# Recognizing a helical surface of Cmr5

A tyrosine stands in the middle of this site on Cmr5, a bacterial protein associated with type III-B CRISPR systems. Nonpolar side chains and a few charged groups surround it, and a 92-residue minibinder lays its second and third helices across them. All structures and binding outcomes here come from prediction, and none from measurement.

Target sequence: MNLDTLCAHYGYKIVQRAAAELGQLPKDKKGRLENTVTKALGVLQEDGVYAMFLFLDYFKDRGESHGAGDAFSLAVELLRNPPLRLLRGRSRANGEQDDFPALADLGEDLDQLLLARQMLEQTFIYARYHAKALPTASGGGE

Starting binder, the first lead: MRRKRYPKDDVEDALDELIERSSDDGSPAERLAMEQVRRFLMRQIRRESGDEDDEDGYVDEEVFGFLLHMARRMFPDDPELIAKLERLKDGR

Predicted starting complex, target first:
Amino acid sequence: MNLDTLCAHYGYKIVQRAAAELGQLPKDKKGRLENTVTKALGVLQEDGVYAMFLFLDYFKDRGESHGAGDAFSLAVELLRNPPLRLLRGRSRANGEQDDFPALADLGEDLDQLLLARQMLEQTFIYARYHAKALPTASGGGE
Amino acid sequence: MRRKRYPKDDVEDALDELIERSSDDGSPAERLAMEQVRRFLMRQIRRESGDEDDEDGYVDEEVFGFLLHMARRMFPDDPELIAKLERLKDGR
């Protein structure tokens, strides 16, 4: 069982997906990605797992952020997929995909909620480091 | 002329209504989730509106936007609640 390697892997994937095909970002988007991940980590640490996901979901469509949707999706994958399998199968509400009932249900088992928090915290720490290390695209504006 | 901001009291009243609804209808896990979001929102409200005796305190549109977003995610089956909050967002 190598849970730290799993967190490192998902932290890298968040940044890689936010950088998409180019593997790099313009300076302003790189800054927004780093800010997104840093703020999400802060919300997780101060307020908890559900609040962090709601924060990411709110900012996924907003222009002053970058990578919030990627962070949301990969954090859900981390919790849902093997080996963790912490999210139960409440994939539908009102006929559409909605992760929030399953995220709320984490609170039914406080040991599982604590594990989810620990895994997410380490994952976002790794994502922050990778965001800082991401190559900067030189063509956008210096 | 006032900018697109919201009276602190209106935002706090809306949040209190959401909290009460969660307490009445929610599971213990859902109430725990609501408390996490309440802590986040109250921190944002206090940071923007400043001090204690400013009845004329306002919060930014982004804070209200987050509150509405929370309501949509936590109470998706209550269109009357959502419509009420949307009217408040638009300034009626």
């Amino acid at each position: 069982m190598n849970l730290d390697t799993l967190c490192a892997h998902y932290g890298y994937k968040i940044v890689q997906r936010a950088a998409a095909e180019l593997g790099q970002l313009p300076k302003d988007k790189k800054g927004r990605l780093e800010n997104t991940v840093t703020k999400a980590l802060g919300v997780l640490q101060e307020d908890g797992v559900y609040a962090m996901f709601l924060f990411l979901d709110y900012f996924k469509d907003r222009g002053e952020s970058h990578g919030a949707g990627d962070a949301f999706s990969l954090a859900v994958e981390l919790l849902r997929n093997p080996p963790l399998r912490l999210l139960r199968g409440r994939s539908r509400a009102n006929g559409e995909q909605d992760d929030f009932p399953a995220l709320a249900d984490l609170g039914e088992d406080l040991d599982q909620l604590l594990l989810a928090r620990q895994m997410l915290e380490q994952t976002f720490i790794y994502a922050r480091y990778h965001a800082k290390a991401l190559p900067t695209a030189s063509g956008g504006g210096e | 002329m006032r900018r697109k901001r919201y009276p602190k009291d209106d935002v706090e009243d809306a949040l209190d209504e959401l909290i009460e609804r969660s307490s009445d209808d929610g599971s213990p896990a859902e109430r725990l989730a609501m408390e996490q979001v309440r802590r986040f929102l109250m921190r944002q409200i206090r940071r923007e509106s400043g001090d204690e005796d400013d009845e004329d305190g306002y919060v930014d549109e982004e804070v209200f936007g987050f509150l509405l977003h929370m309501a949509r995610r936590m109470f998706p089956d209550d269109p009357e609640l959502i419509a009420k909050l949307e009217r408040l967002k638009d300034g009626r």

## 1. A29->H, Q36->M, E62->D

These binder edits, two in helix 2 and one in helix 3, bring a large predicted loss. The candidate cannot be placed reliably on the target, so no single edit can be blamed. In the current lead, A29 lies against target G107 and E108, Q36 hydrogen-bonds to the backbone of target V49, Y50 and A51, and E62 meets target Y58 and F59.

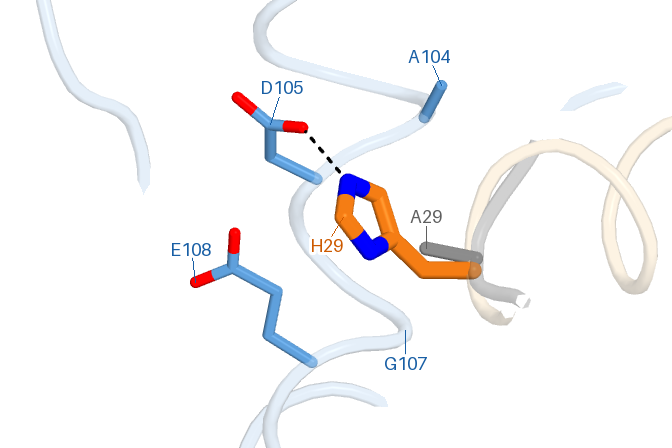
A29->H near target G107 and E108, with the old side chain gray, the new one orange and target residues blue. These views use one predicted model apiece and draw its polar contacts as dashes; only those that persist from model to model count as bonds in the text.

## 2. E30->D, R43->G, E62->M

Predicted binding is weaker. In helix 2, glycine gives up R43's salt bridge to target D47, and D30 sits near the like charge of target D105. M62 escapes the repulsion of target E64 but keeps only the Y58 contact. Either helix 2 edit could contribute to the loss.

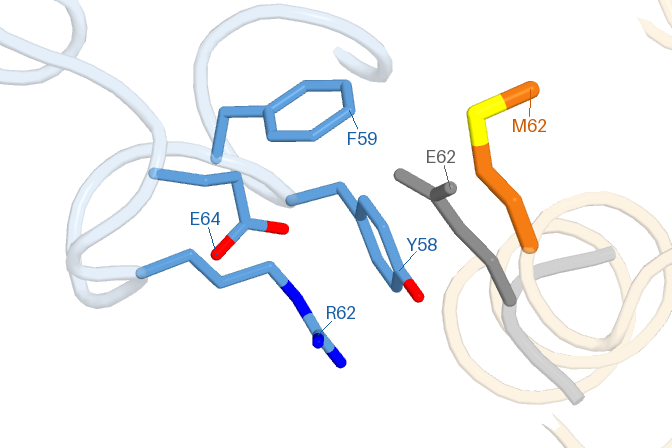
E62->M beside target Y58, F59, R62 and E64.

## 3. F66->V

This helix 3 edit yields a much poorer predicted binder. Phenylalanine spans target L54, F55 and Y58, whereas valine reaches only Y58. Binder Q36 also loses some contacts, so in this lead the ring may help seat both helices.

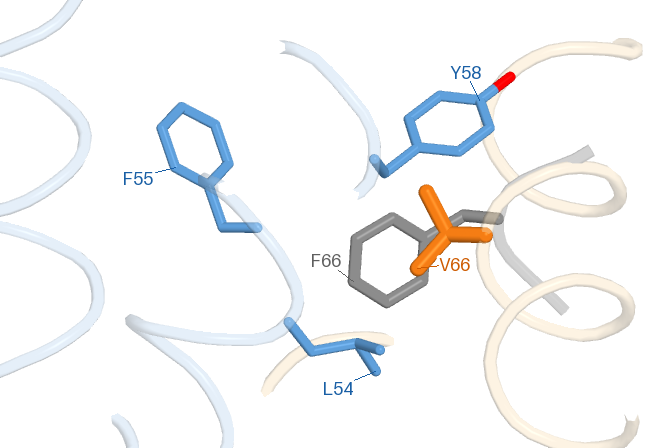
F66->V beside target L54, F55 and Y58.

## 4. Q36->I

The edit is predicted to weaken binding greatly, and the model finds no dependable arrangement for the complex. Isoleucine is branched and nonpolar, and cannot replace glutamine's hydrogen bonds to the target backbone at V49 to A51.

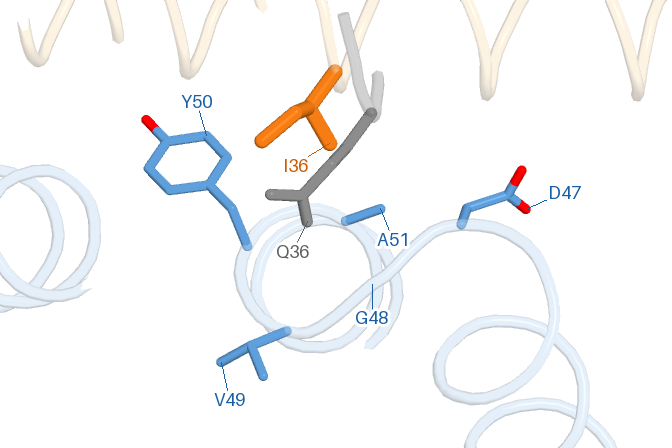
Q36->I beside target D47 through A51.

## 5. F40->Y

Adding a hydroxyl to this helix 2 ring gives a predicted gain, and the candidate becomes the current lead. Tyrosine touches the same target residues as phenylalanine: V43, D47 and F55. A polar tip may suit this partly polar patch, but no new contact accounts for the gain.

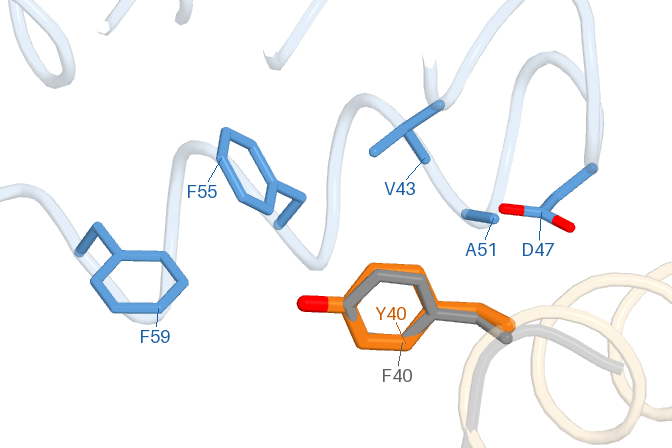
F40->Y among target V43, D47 and F55.

## 6. Q36->E

Predicted binding is essentially unchanged, and the lead keeps Q36. Glutamate has nearly the same shape and preserves the hydrogen bonds to target V49, Y50 and A51. Since its carboxylate is an acceptor, this position probably serves to accept bonds from backbone NH groups.

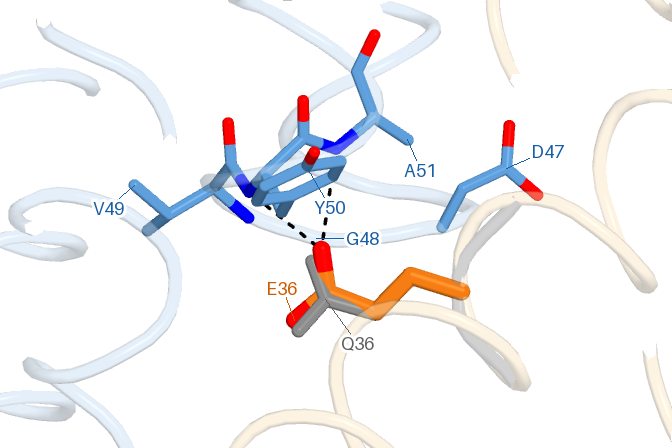
Q36->E beside target V49, Y50 and A51.

## 7. V37->M, M70->F, R73->I

The candidate is far inferior by the score. In helix 2, M37 loses valine's contact with target Y50, while F70 in helix 3 gains one. Nearby, I73 still touches target F100 but gives up arginine's L54 contact and its salt bridge to D57. The lost charge pair is a plausible cause, though it is not isolated here.

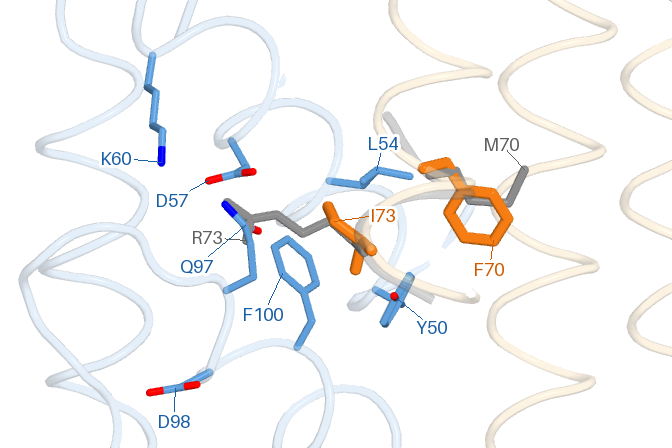
R73->I and M70->F near target Y50, L54, D57 and F100.

## 8. Q36->Y

A large predicted loss follows. Tyrosine touches only target D47 and makes none of glutamine's backbone hydrogen bonds, while binder Y40 loses target F55. The ring is probably too bulky to present its hydroxyl to that backbone.

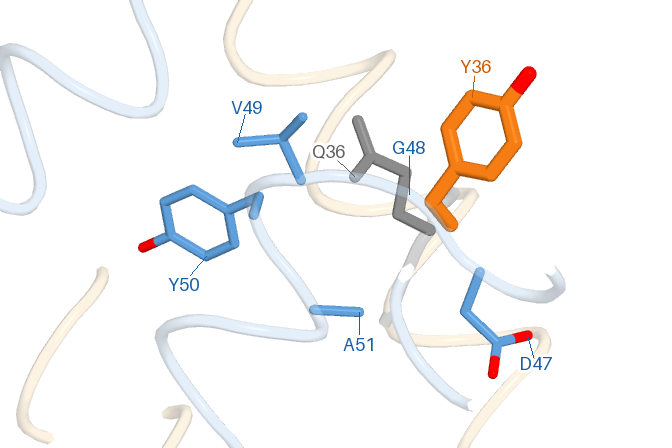
Q36->Y beside target D47 through A51.

## 9. R3->H, A29->Y, P76->V

This is a poorer predicted binder than the current lead. Loop position 3 has no lasting target contact with either residue. Y29 meets target G107 and E108 as alanine does, and V76, in another loop, loosens proline's contact with target R92. These small differences do not clearly explain the loss.

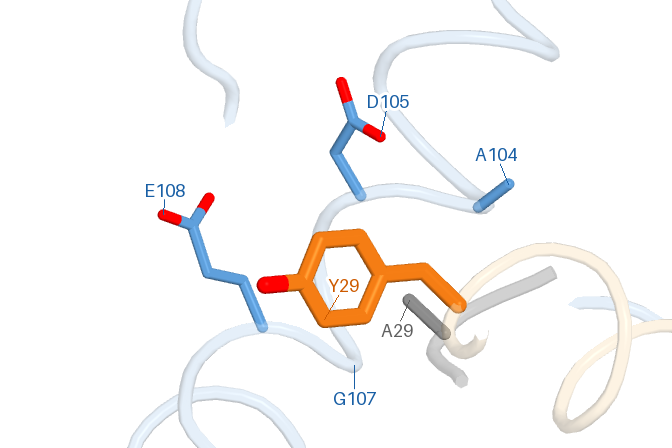
A29->Y near target G107 and E108.

## 10. R73->F

Predicted binding is much weaker. Like isoleucine in candidate 7, phenylalanine retains target F100 but loses L54 and the D57 salt bridge. With this edit made alone, the result suggests that nonpolar contact cannot substitute for the positive charge.

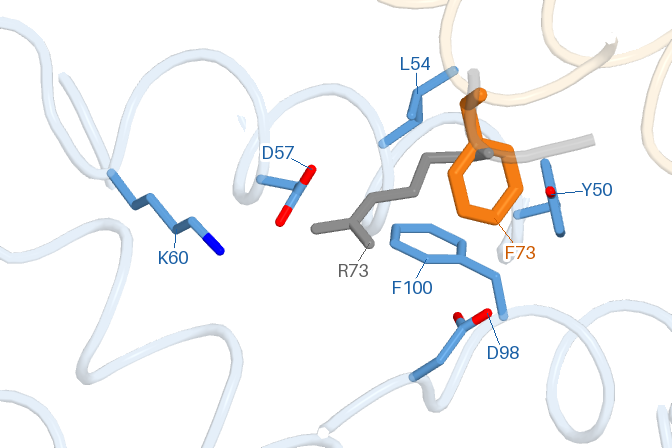
R73->F near target L54, D57 and F100.

## 11. M1->S, A29->G, E62->D

Together these edits are predicted to strengthen binding, and all three join Y40 in the current lead. The binder's first residue stays out of the interface. G29 makes a backbone hydrogen bond to target E108, as though losing the methyl lets helix 2 approach more closely. Binder D62 trades glutamate's contact with target F59 for a hydrogen bond to Y58 and a salt bridge to target R62.

Elsewhere, binder S27 bonds to target E108, and binder R73 adds a salt bridge to target D98. The credit cannot be divided, and E62->D also appears in candidate 1 with a very different result.

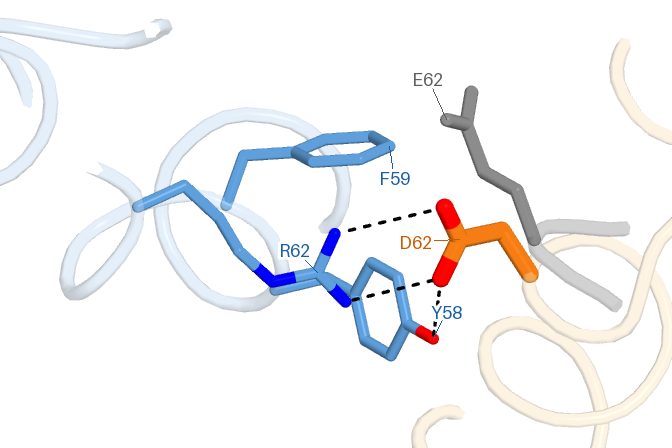
E62->D beside target Y58, F59 and R62.

## 12. M70->F

The prediction holds level, and the lead keeps methionine. Both side chains cover target Y50 and L54, although binder V37 loses L54 when the ring is present. This nonpolar patch seems to accept either shape.

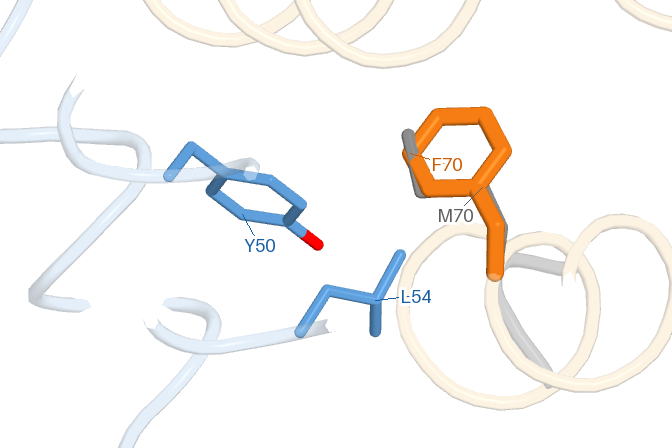
M70->F beside target Y50 and L54.

## 13. F66->V, M70->F, R73->K

These helix 3 edits bring neither a predicted gain nor a loss, and none is adopted. V66 gives up target F55, F70 retains Y50 and L54, and K73 keeps the D57 salt bridge while losing D98 and L54. Valine is tolerated here, unlike in candidate 3, perhaps because the lead now has other support.

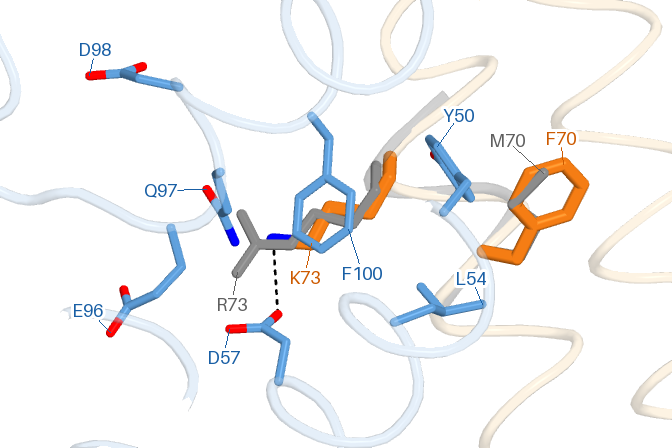
R73->K and M70->F near target Y50, L54, D57 and F100.

## 14. S22->G, M42->K, F66->V

Predicted binding stays about the same. Binder positions 22 and 42, in helices 1 and 2, do not engage the target before or after. V66 reaches only target Y58, while binder D62 picks up target F59. Tolerance of valine therefore does not require F70 or K73.

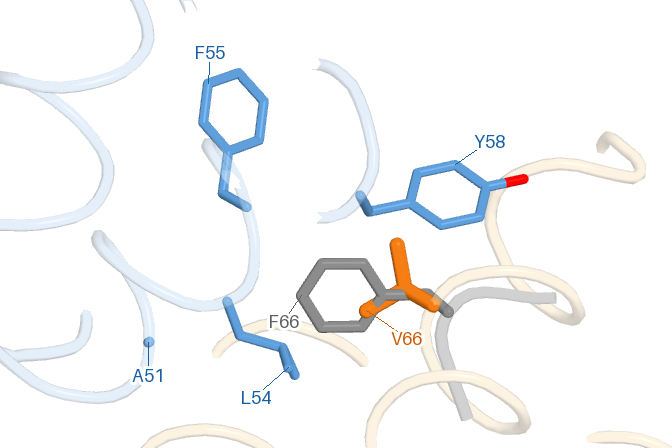
F66->V beside target L54, F55 and Y58.

## 15. R73->K

The candidate is on a par with the current lead by the score. Lysine keeps the salt bridge to target D57 and the F100 contact, but loses D98 and L54. Set against the phenylalanine result, this points to the D57 pairing as the part that matters.

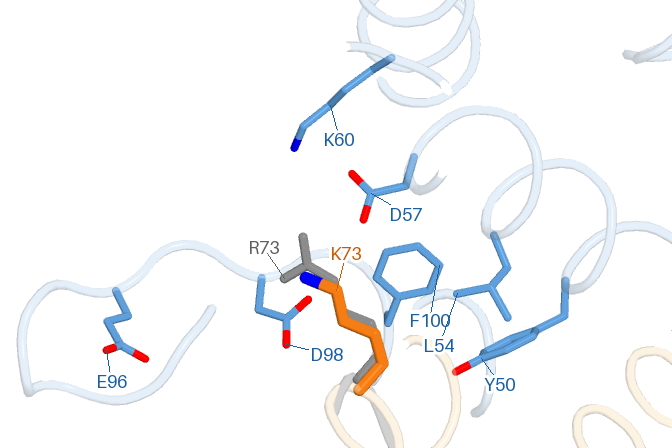
R73->K near target D57, D98 and F100.

## 16. F66->V, R73->K, M74->Q

Again, predicted binding hardly moves. V66 retains only target Y58, and K73 still pairs with target D57. In helix 3, Q74 turns methionine's glancing contact with target Y50 into a hydrogen bond, without a net benefit in this combination.

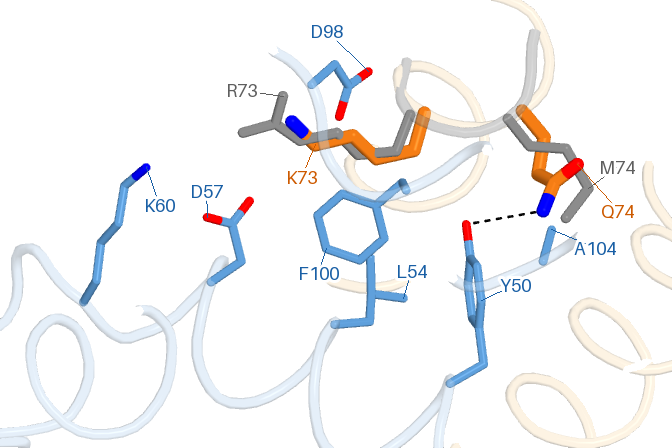
R73->K and M74->Q near target Y50, D57 and F100.

## 17. E30->P, Q36->S, G65->D

This set makes no clear difference to predicted binding and is not carried forward. P30 only grazes the target, much as glutamate does. Serine gives up glutamine's packing but hydrogen-bonds to the backbone of target D47 and A51, which may explain why it is tolerated. In helix 3, D65 settles against target Y58 as binder D62 loses that residue.

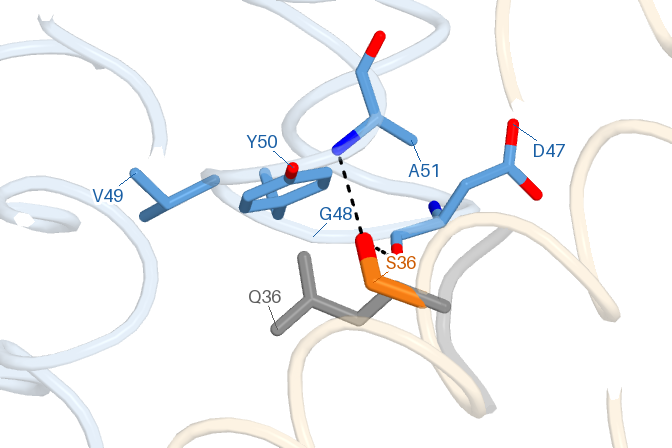
Q36->S beside target D47 through A51.

## 18. Q36->E

Made on the current lead, this edit leaves the prediction level, as in candidate 6. Glutamate again reproduces glutamine's packing against target D47, G48 and Y50, along with its backbone hydrogen bonds. Q36 stays.

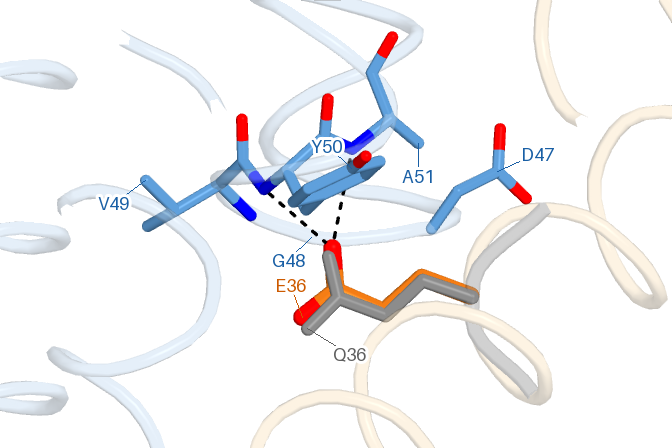
Q36->E beside target V49, Y50 and A51.

## The resulting design

Candidate 11 is the best overall, differing from the start by M1->S, A29->G, F40->Y and E62->D. It is a better predicted binder than the starting design, and its interface is modelled with confidence.

Final sequence: SRRKRYPKDDVEDALDELIERSSDDGSPGERLAMEQVRRYLMRQIRRESGDEDDEDGYVDEDVFGFLLHMARRMFPDDPELIAKLERLKDGR

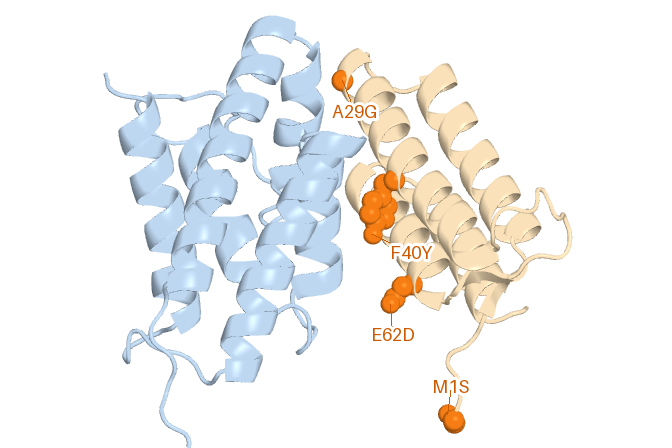
The whole final complex, with the target pale blue, the binder pale orange and side chains that differ from the start as orange spheres.

## What the target asks of a binder

The predictions favor two polar anchors. Binder position 36 needs a side chain that can hydrogen-bond to the target backbone near Y50: glutamine or glutamate, or serine in the one combination tried. Position 73 needs a positive charge, arginine or lysine, facing target D57.

Between them, the models favor tyrosine over phenylalanine at binder position 40, and accept methionine or phenylalanine at 70 against target Y50 and L54. Phenylalanine is the safer choice at 66, since valine is tolerated only in combinations on the later lead. At the edges, binder G29 and D62 are favored as part of a set, engaging target E108, Y58 and R62.

The predictions argue against isoleucine or tyrosine at binder position 36 and a nonpolar residue at 73. More tentatively, because these edits came with others, they discourage methionine at 36, bulky rings at 29 and removal of binder R43's salt bridge to target D47.